# Designing a minibinder for a clostridial YlbF family regulator

This site poses a problem of mixed chemistry. Its helices display leucines, methionines and a tyrosine among charged and polar side chains, so a binder has to cover greasy patches without stranding the polar groups beside them. The target is a YlbF family regulator from Clostridia, possibly just one domain of it, and the binder is a helical minibinder of 69 residues.

Target sequence: MHNVFAKTRELADAIMQSEIYHQMRAAEEKAMKNPEASAILGEYMEAKGAVEMLLQSGDPDPAALKELSEKMDNCQERLQLIDEIVQLTQTREAFGNLIGQINQLLRFIVSGQVDDGGCGGSCDSCGSCDSCGGCSH

Starting binder: SLYEELEALDAEKLLVKEFAALLENPSPESIRRFKKYLEEIREKHPDNPSFRSLFERMIEEVEELEARN

The predicted pose of the binder on its target:
């Protein structure tokens, strides 16, 4: 038990030291500080608030809703022109893929039914397979 | 987080557009399809808090529309 937690901490440290983790954190910080992005998000939130008020009226006009959805769409299109927003999206997706690969390995260990790299406990010499634990027997 | 807010923008604008279309031509079939769409969005983004306000309102409105049709 103690060794599993120690290795889990080492994994967490490796993730937090990775280039993609740092790129992701830097991208989010820059995007949060971008005043143009903040202004466009404000416009989006106003349109969304107007939608919510219209829905509360009990007989919302579909033409008014469509117009508001087009304003929301315009805000999104303008956000995608901002380099910091594009970079944040790309780095979050890349980080998500890394986490997804790790979770997939852990799911194989828990399931016990899949060919978990085919390694068992003796697969210590495999690179990624050495780290997956699924090679343990 | 900012990314979670950005992720919500796509789903929210589409939800509003689709609901407007539903209101223009409501039927038992179109209402059922829209309710399935709501469930798919919820399952795709189970932990995204940015949807909460609009999503909960939209559920209420669809149920009211269903009761009238």
């Amino acid at each position: 038990m103690h060794n599993v937690f120690a290795k889990t901490r080492e994994l967490a440290d490796a993730i937090m030291q990775s280039e993609i983790y740092h790129q992701m954190r830097a991208a989010e910080e820059k995007a949060m500080k971008n005043p143009e992005a903040s202004a466009i998000l404000g416009e989006y939130m106003e349109a969304k608030g107007a939608v919510e008020m219209l829905l509360q009226s009990g007989d919302p006009d579909p033409a008014a809703l469509k117009e508001l959805s087009e304003k929301m769409d315009n805000c999104q299109e303008r956000l995608q022109l901002i380099d910091e927003i594009v970079q944040l999206t790309q780095t979050r997706e890349a980080f998500g893929n890394l986490i997804g690969q790790i979770n997939q390995l852990l799911r194989f260990i828990v399931s016990g039914q899949v060919d978990d790299g085919g390694c068992g406990g003796s697969c210590d010499s495999c690179g990624s397979c050495d780290s997956c634990g699924g090679c343990s027997h | 987080s900012l990314y979670e807010e950005l992720e919500a923008l796509d789903a929210e604008k589409l939800l509003v557009k689709e609901f407007a279309a539903l209101l223009e031509n409501p039927s038992p079939e179109s209402i059922r399809r829209f309710k399935k769409y709501l469930e798919e969005i919820r399952e795709k983004h189970p932990d995204n808090p940015s949807f909460r306000s609009l999503f909960e309102r939209m559920i209420e409105e669809v149920e009211e529309l269903e009761a009238r049709n």

All structures and effects here come from a prediction model and may not match real binding. The binder lays its first helix along the site, with its third helix alongside. Each mutant is made from, and compared with, the best binder so far, called the working design. Changed positions always belong to the binder.

1. Can a mutant with A to E at position 8 and L to M at position 9 out-bind the starting design? No, the prediction is a tie. In the first helix, M9 keeps the leucine's contacts with the target's L41 and Y44 and also reaches Q76 and L79, while E8 finds no steady partner. The third helix loses contacts, which may offset the longer reach.

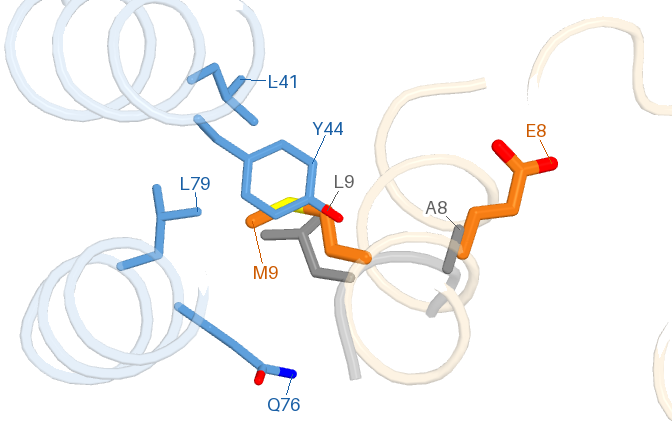
A8E and L9M near target L41, Y44, Q76 and L79, with old side chains gray, new ones orange and target residues blue. Here and below, any dashes link polar atoms that lie close in one sampled model; a bond that most other predictions lack is treated as absent in the text.

2. What happens to binding with D to L at position 10, V to L at position 16 and S to T at position 50? Predicted binding gets much weaker. L10 cannot make the aspartate's hydrogen bond to the target's Q76, and T50 loses a backbone hydrogen bond to its K48. L16 adds target L68 to the valine's contacts but may crowd that patch.

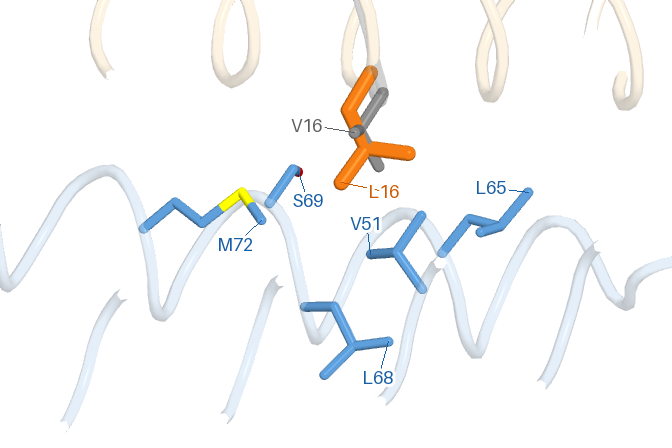
V16L among target V51, L65, L68, S69 and M72.

3. How do L to A at position 9 and L to Q at position 54 affect affinity? Computed affinity decreases. Alanine still meets the target's Y44 but is too short for L41, and binder D10 loses its hydrogen bond to target Q76. Position 54, in the third helix, only grazes the target either way.

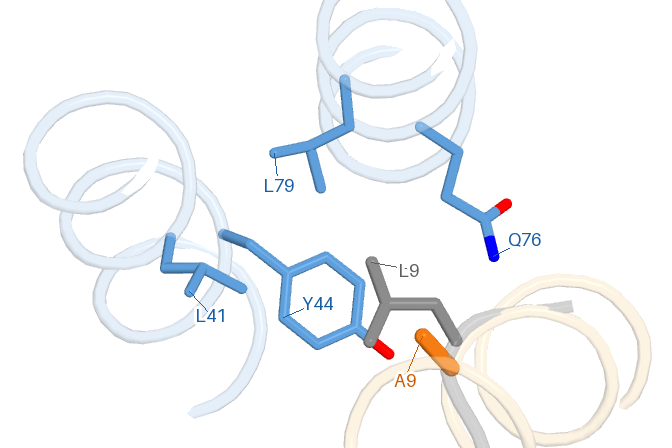
L9A beside target L41, Y44, Q76 and L79.

4. Can L to Y at position 9 with L to M at position 23 beat the working design? No, it falls short in the model. Y9 adds contact with the target's M45, and M23 with its loop residue D59, while binder Y3 and E61 lose packing elsewhere. Touching more residues need not mean a better fit.

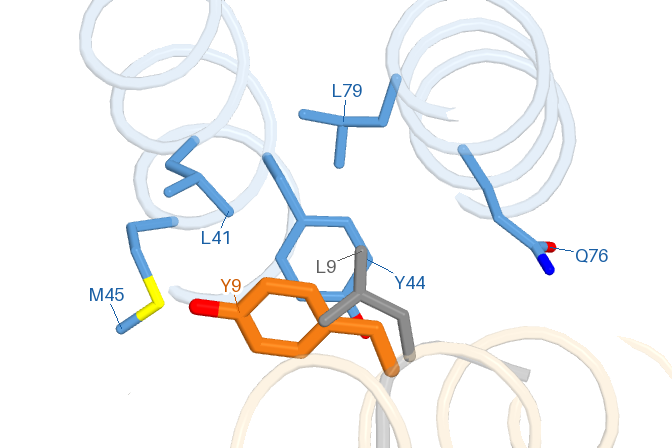
L9Y beside target L41, Y44, M45, Q76 and L79.

5. What if we go with E to Q at position 12, K to F at position 13 and F to E at position 19? Expected binding drops sharply, and the model cannot place the binder reliably. The changes remove salt bridges to the target's K48 and D73 and put a charge where a ring lay against its L55 and L65. The damage cannot be assigned to any one of them.

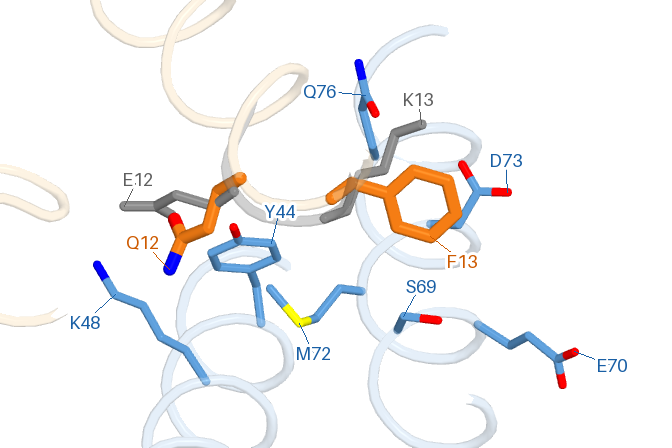
E12Q and K13F, laid onto the earlier pose, near target Y44, K48, M72, D73 and Q76.

6. What is the effect on affinity of L to M at position 9 and E to W at position 12? None is discernible in the prediction. M9 trades the target's L41 for Q76 and L79. W12 gives up the glutamate's bonds to target Y44 and K48 but spreads over V51, E52 and M72. Binder E5 now pairs with K48, perhaps compensating.

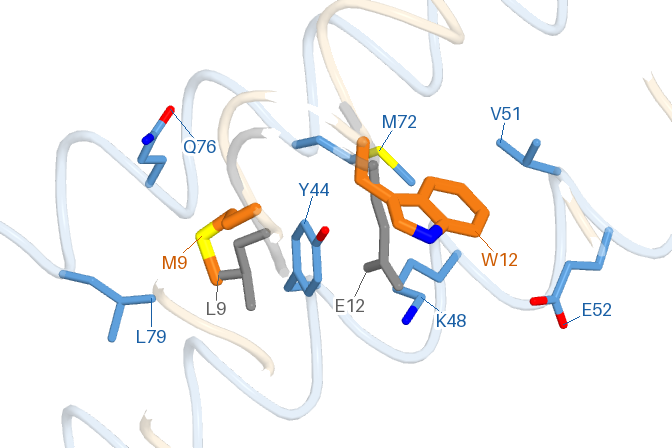
E12W and L9M near target Y44, K48, V51, E52, M72, Q76 and L79.

7. Can a mutant with Y to F at position 3, L to N at position 9 and E to I at position 24 bind more tightly? No, it is modelled as level. F3 keeps a ring against the target's T89 and R92 and adds L88, while I24 still meets P62. N9 loses target L41 but hydrogen-bonds to Q76, suggesting that this spot can accept a polar side chain.

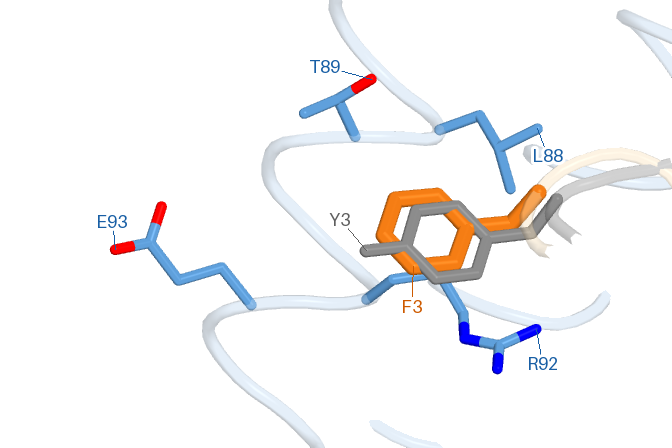
Y3F near target L88, T89, R92 and E93.

8. What becomes of binding with S to R at position 1, L to V at position 9 and S to T at position 53? It is predicted to weaken. R1 hardly engages the target, V9 leaves its L41 for Q76, and T53 rests on its E52 without the serine's hydrogen bond. Binder D10 also loses its bond to Q76, so several small losses may add up.

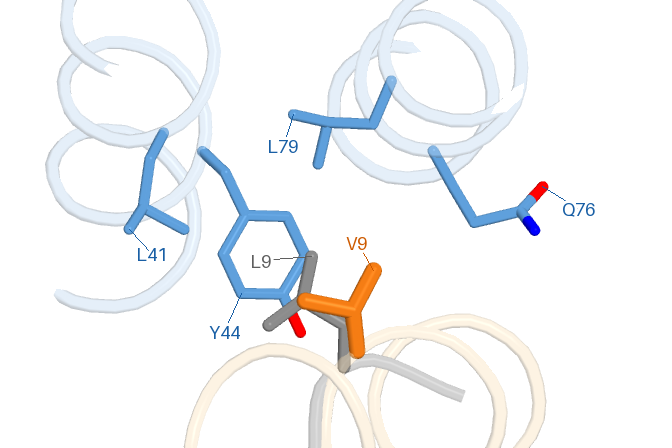
L9V beside target L41, Y44, Q76 and L79.

9. How does affinity respond to Y to V at position 3 and F to Y at position 19? Modelled affinity falls. V3 exchanges the target's T89 for E28, and neighboring binder L2 loses its hold on E28 and L88. Y19 keeps the same partners, target L55 and L65, though its hydroxyl may suit those leucines poorly.

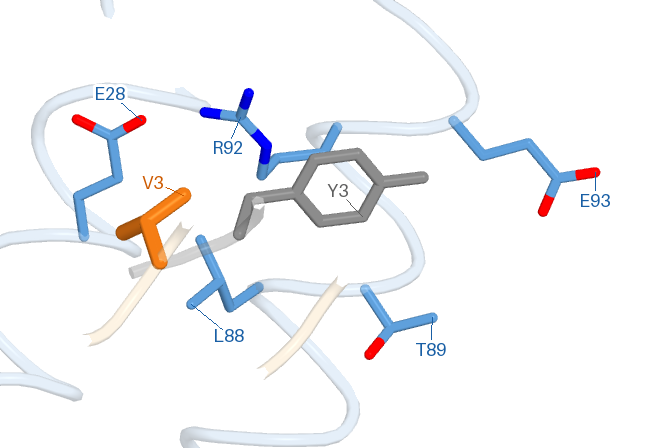
Y3V near target E28, L88, T89 and R92.

10. Can L to S at position 54 with R to Q at position 68 outdo the working design? No, it is computed to bind less well. Neither position has firm target contacts before or after, though binder E61 slips off target L55. The contacts explain little here; L54 may help support the third helix.

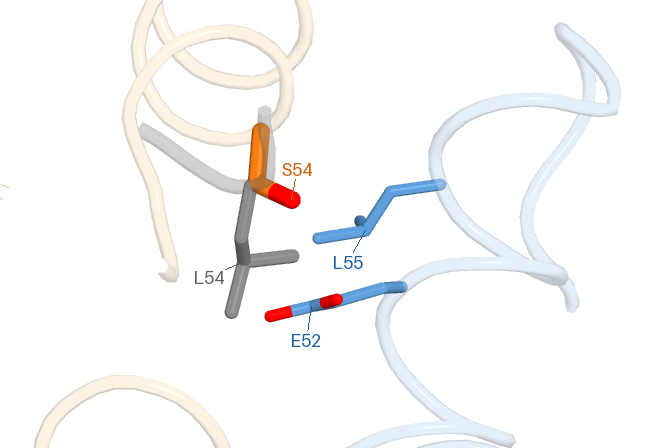
L54S near target E52 and L55, with the old binder laid onto the new pose.

11. What happens with Y to N at position 3, L to M at position 9 and A to Y at position 20? Predicted binding is roughly unchanged. N3 loses the target's T89 but hydrogen-bonds to E28, which may replace the ring's packing. M9 again trades target L41 for Q76 and L79, and Y20 adds S69 to the alanine's contacts.

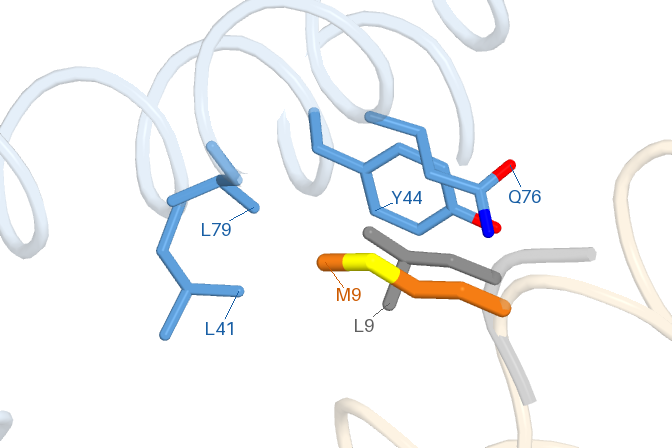
L9M beside target L41, Y44, Q76 and L79.

12. What do L to M at position 2, Y to W at position 3 and E to A at position 61 do to affinity? Predicted affinity increases, and this mutant becomes the working design. M2 keeps the target's A31 and M32 and reaches L41, giving up L88 and a backbone bond to E28. The broad W3 ring covers L88 as well as T89 and R92. A61 still touches target L55, now without a charge, and binder R68 pairs with target D59. Better coverage of greasy surface is plausible, but no single change can claim the gain.

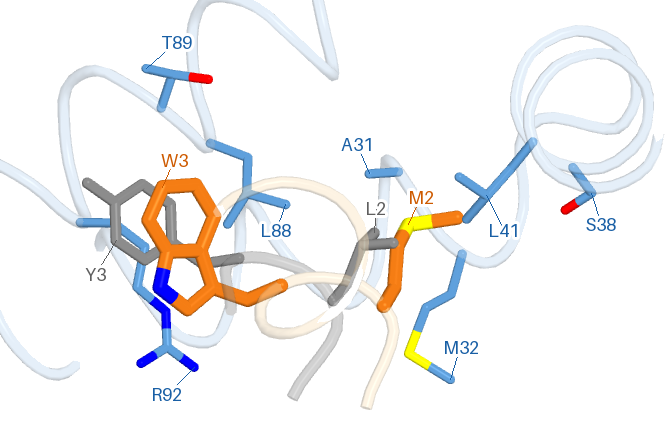
L2M and Y3W near target A31, M32, L41, L88, T89 and R92.

13. Can E to A at position 12, E to R at position 43 and S to R at position 53 out-bind this new working design? No, the model calls it even. A12 drops the bonds to the target's Y44 and K48, but binder E5 takes up K48, possibly covering the loss. R53 lies against target E52 without the serine's hydrogen bond, and R43, in the second helix, makes no lasting target contact.

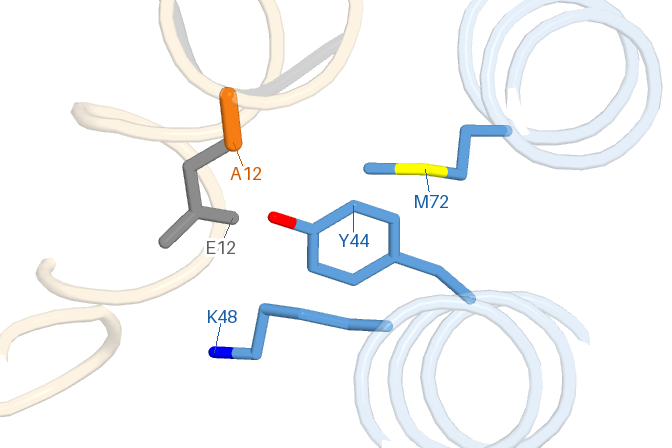
E12A near target Y44, K48 and M72.

14. What happens to binding with L to V at position 6 and D to E at position 10? Very little, by prediction. The smaller V6 still rests on the target's I85, and the longer E10 lies against Q76 instead of hydrogen-bonding to it. That bond therefore seems dispensable here.

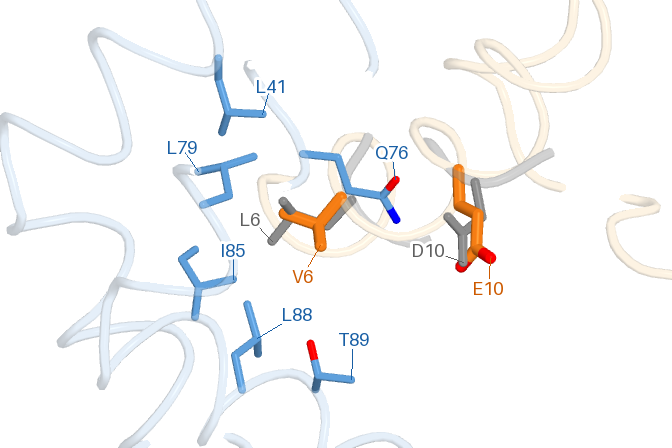
L6V and D10E near target Q76, L79 and I85.

15. How do W to Y at position 3 and K to M at position 17 influence affinity? Computed affinity holds about steady. Y3 keeps the target's L88 and R92 but loses T89, while binder M2 picks up L88. Position 17 only brushes target S69 with either side chain.

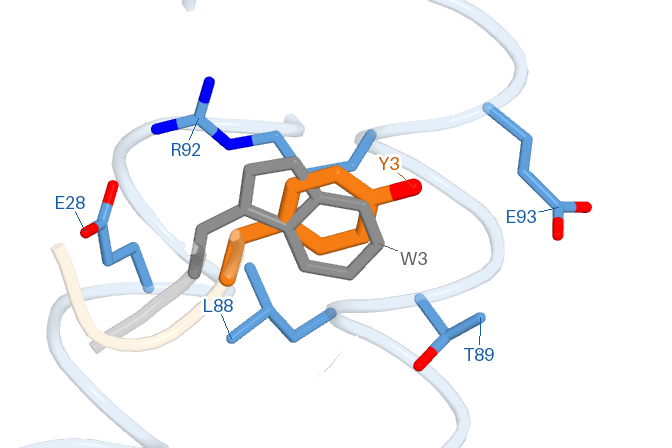
W3Y near target E28, L88, T89 and R92.

16. Can W to Y at position 3 with L to M at position 9 bind more strongly? No, another tie is predicted. Y3 retains all of the tryptophan's packing partners, so either ring appears to serve. M9 extends from the target's Y44 to Q76 and L79, without evident benefit.

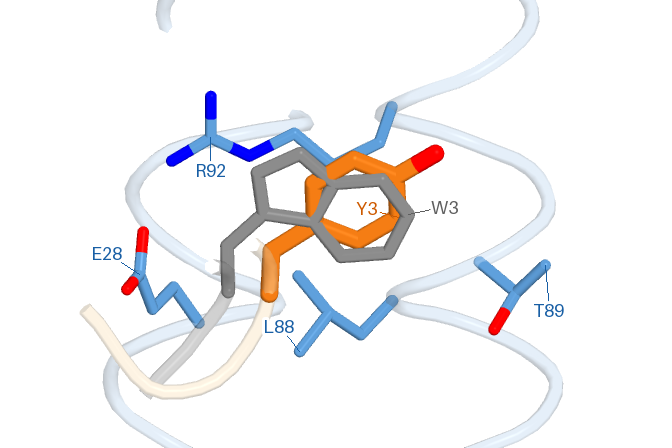
W3Y beside target L88, T89 and R92.

17. What happens if we take A to E at position 8 and E to A at position 12? Expected binding improves, and this becomes the working design. The acid moves one helical turn: E8 takes over the hydrogen bond to the target's Y44 and the salt bridge to K48, while A12 sits against Y44. Binder L9 now reaches target M72 and C75, and binder L6 reaches L79. Each change appeared separately in a tied mutant, among other changes, so they probably cooperate, with A12 making room and freeing E8's partners.

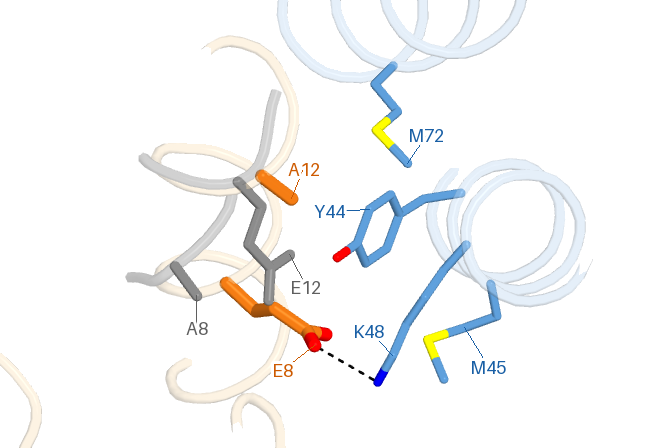
A8E and E12A near target Y44, M45, K48 and M72.

18. What is the effect of E to D at position 24, L to R at position 54 and E to L at position 64? Predicted affinity falls steeply. The shorter D24 loses a salt bridge to the target's K66, and L64 has no stable partner. R54 puts a positive charge beside target K48, and repulsion may be why binder S50, S53 and R57 all lose contacts.

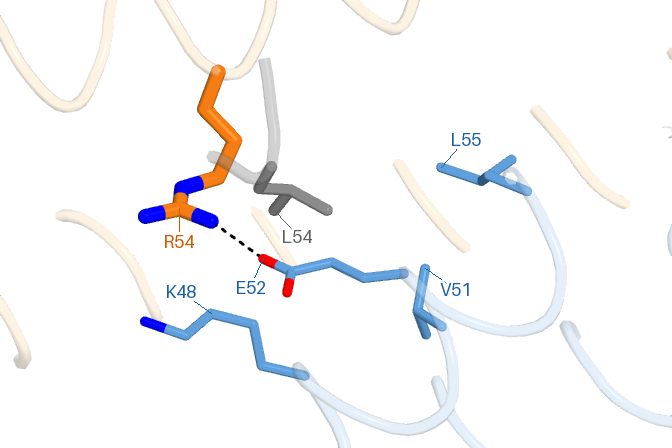
L54R near target K48, V51, E52 and L55.

The best design overall is mutant 17, which carries M2, W3 and A61 from mutant 12 along with E8 and A12. Its interface is modelled with confidence, and it is predicted to bind better than the start.

Final binder: SMWEELEELDAAKLLVKEFAALLENPSPESIRRFKKYLEEIREKHPDNPSFRSLFERMIEAVEELEARN

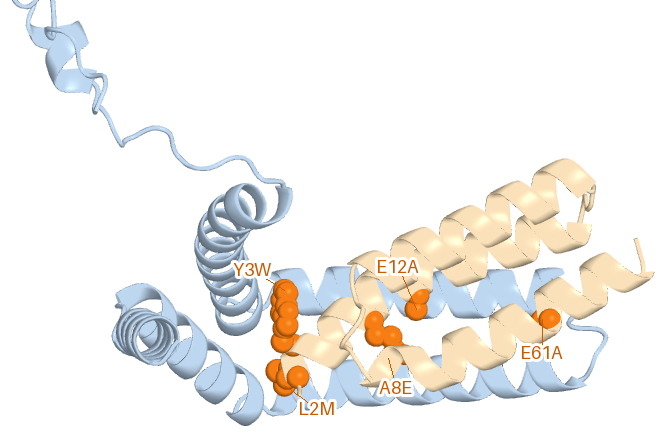
The final complex, with the target pale blue, the binder pale orange and side chains that differ from the start as orange spheres.

The predictions favor a nonpolar strip along the binder's first helix. It begins with methionine at position 2 against the target's A31, M32 and L41, and an aromatic ring at 3 over L88, T89 and R92. It continues through an aliphatic residue at 6 and leucine or methionine at 9, where asparagine is also tolerated. Binder V16, F19, A20 and L23 then cover the target surface from V51 to M72, with R57 and M58 of the third helix on target L55.

Beside that strip, the predictions favor glutamate at position 8 for the target's Y44 and K48, paired with alanine at 12. The best design also keeps D10 and K13 near target Q76, and E24 reaching target K66.

They argue for caution with alanine, valine or tyrosine at binder position 9, leucine at 10 or 16, and added polarity at 19. Every mutant replacing L54 is also predicted to lose affinity, most of all the one placing arginine near target K48. These warnings come from combined changes, so they mark suspects rather than proven causes.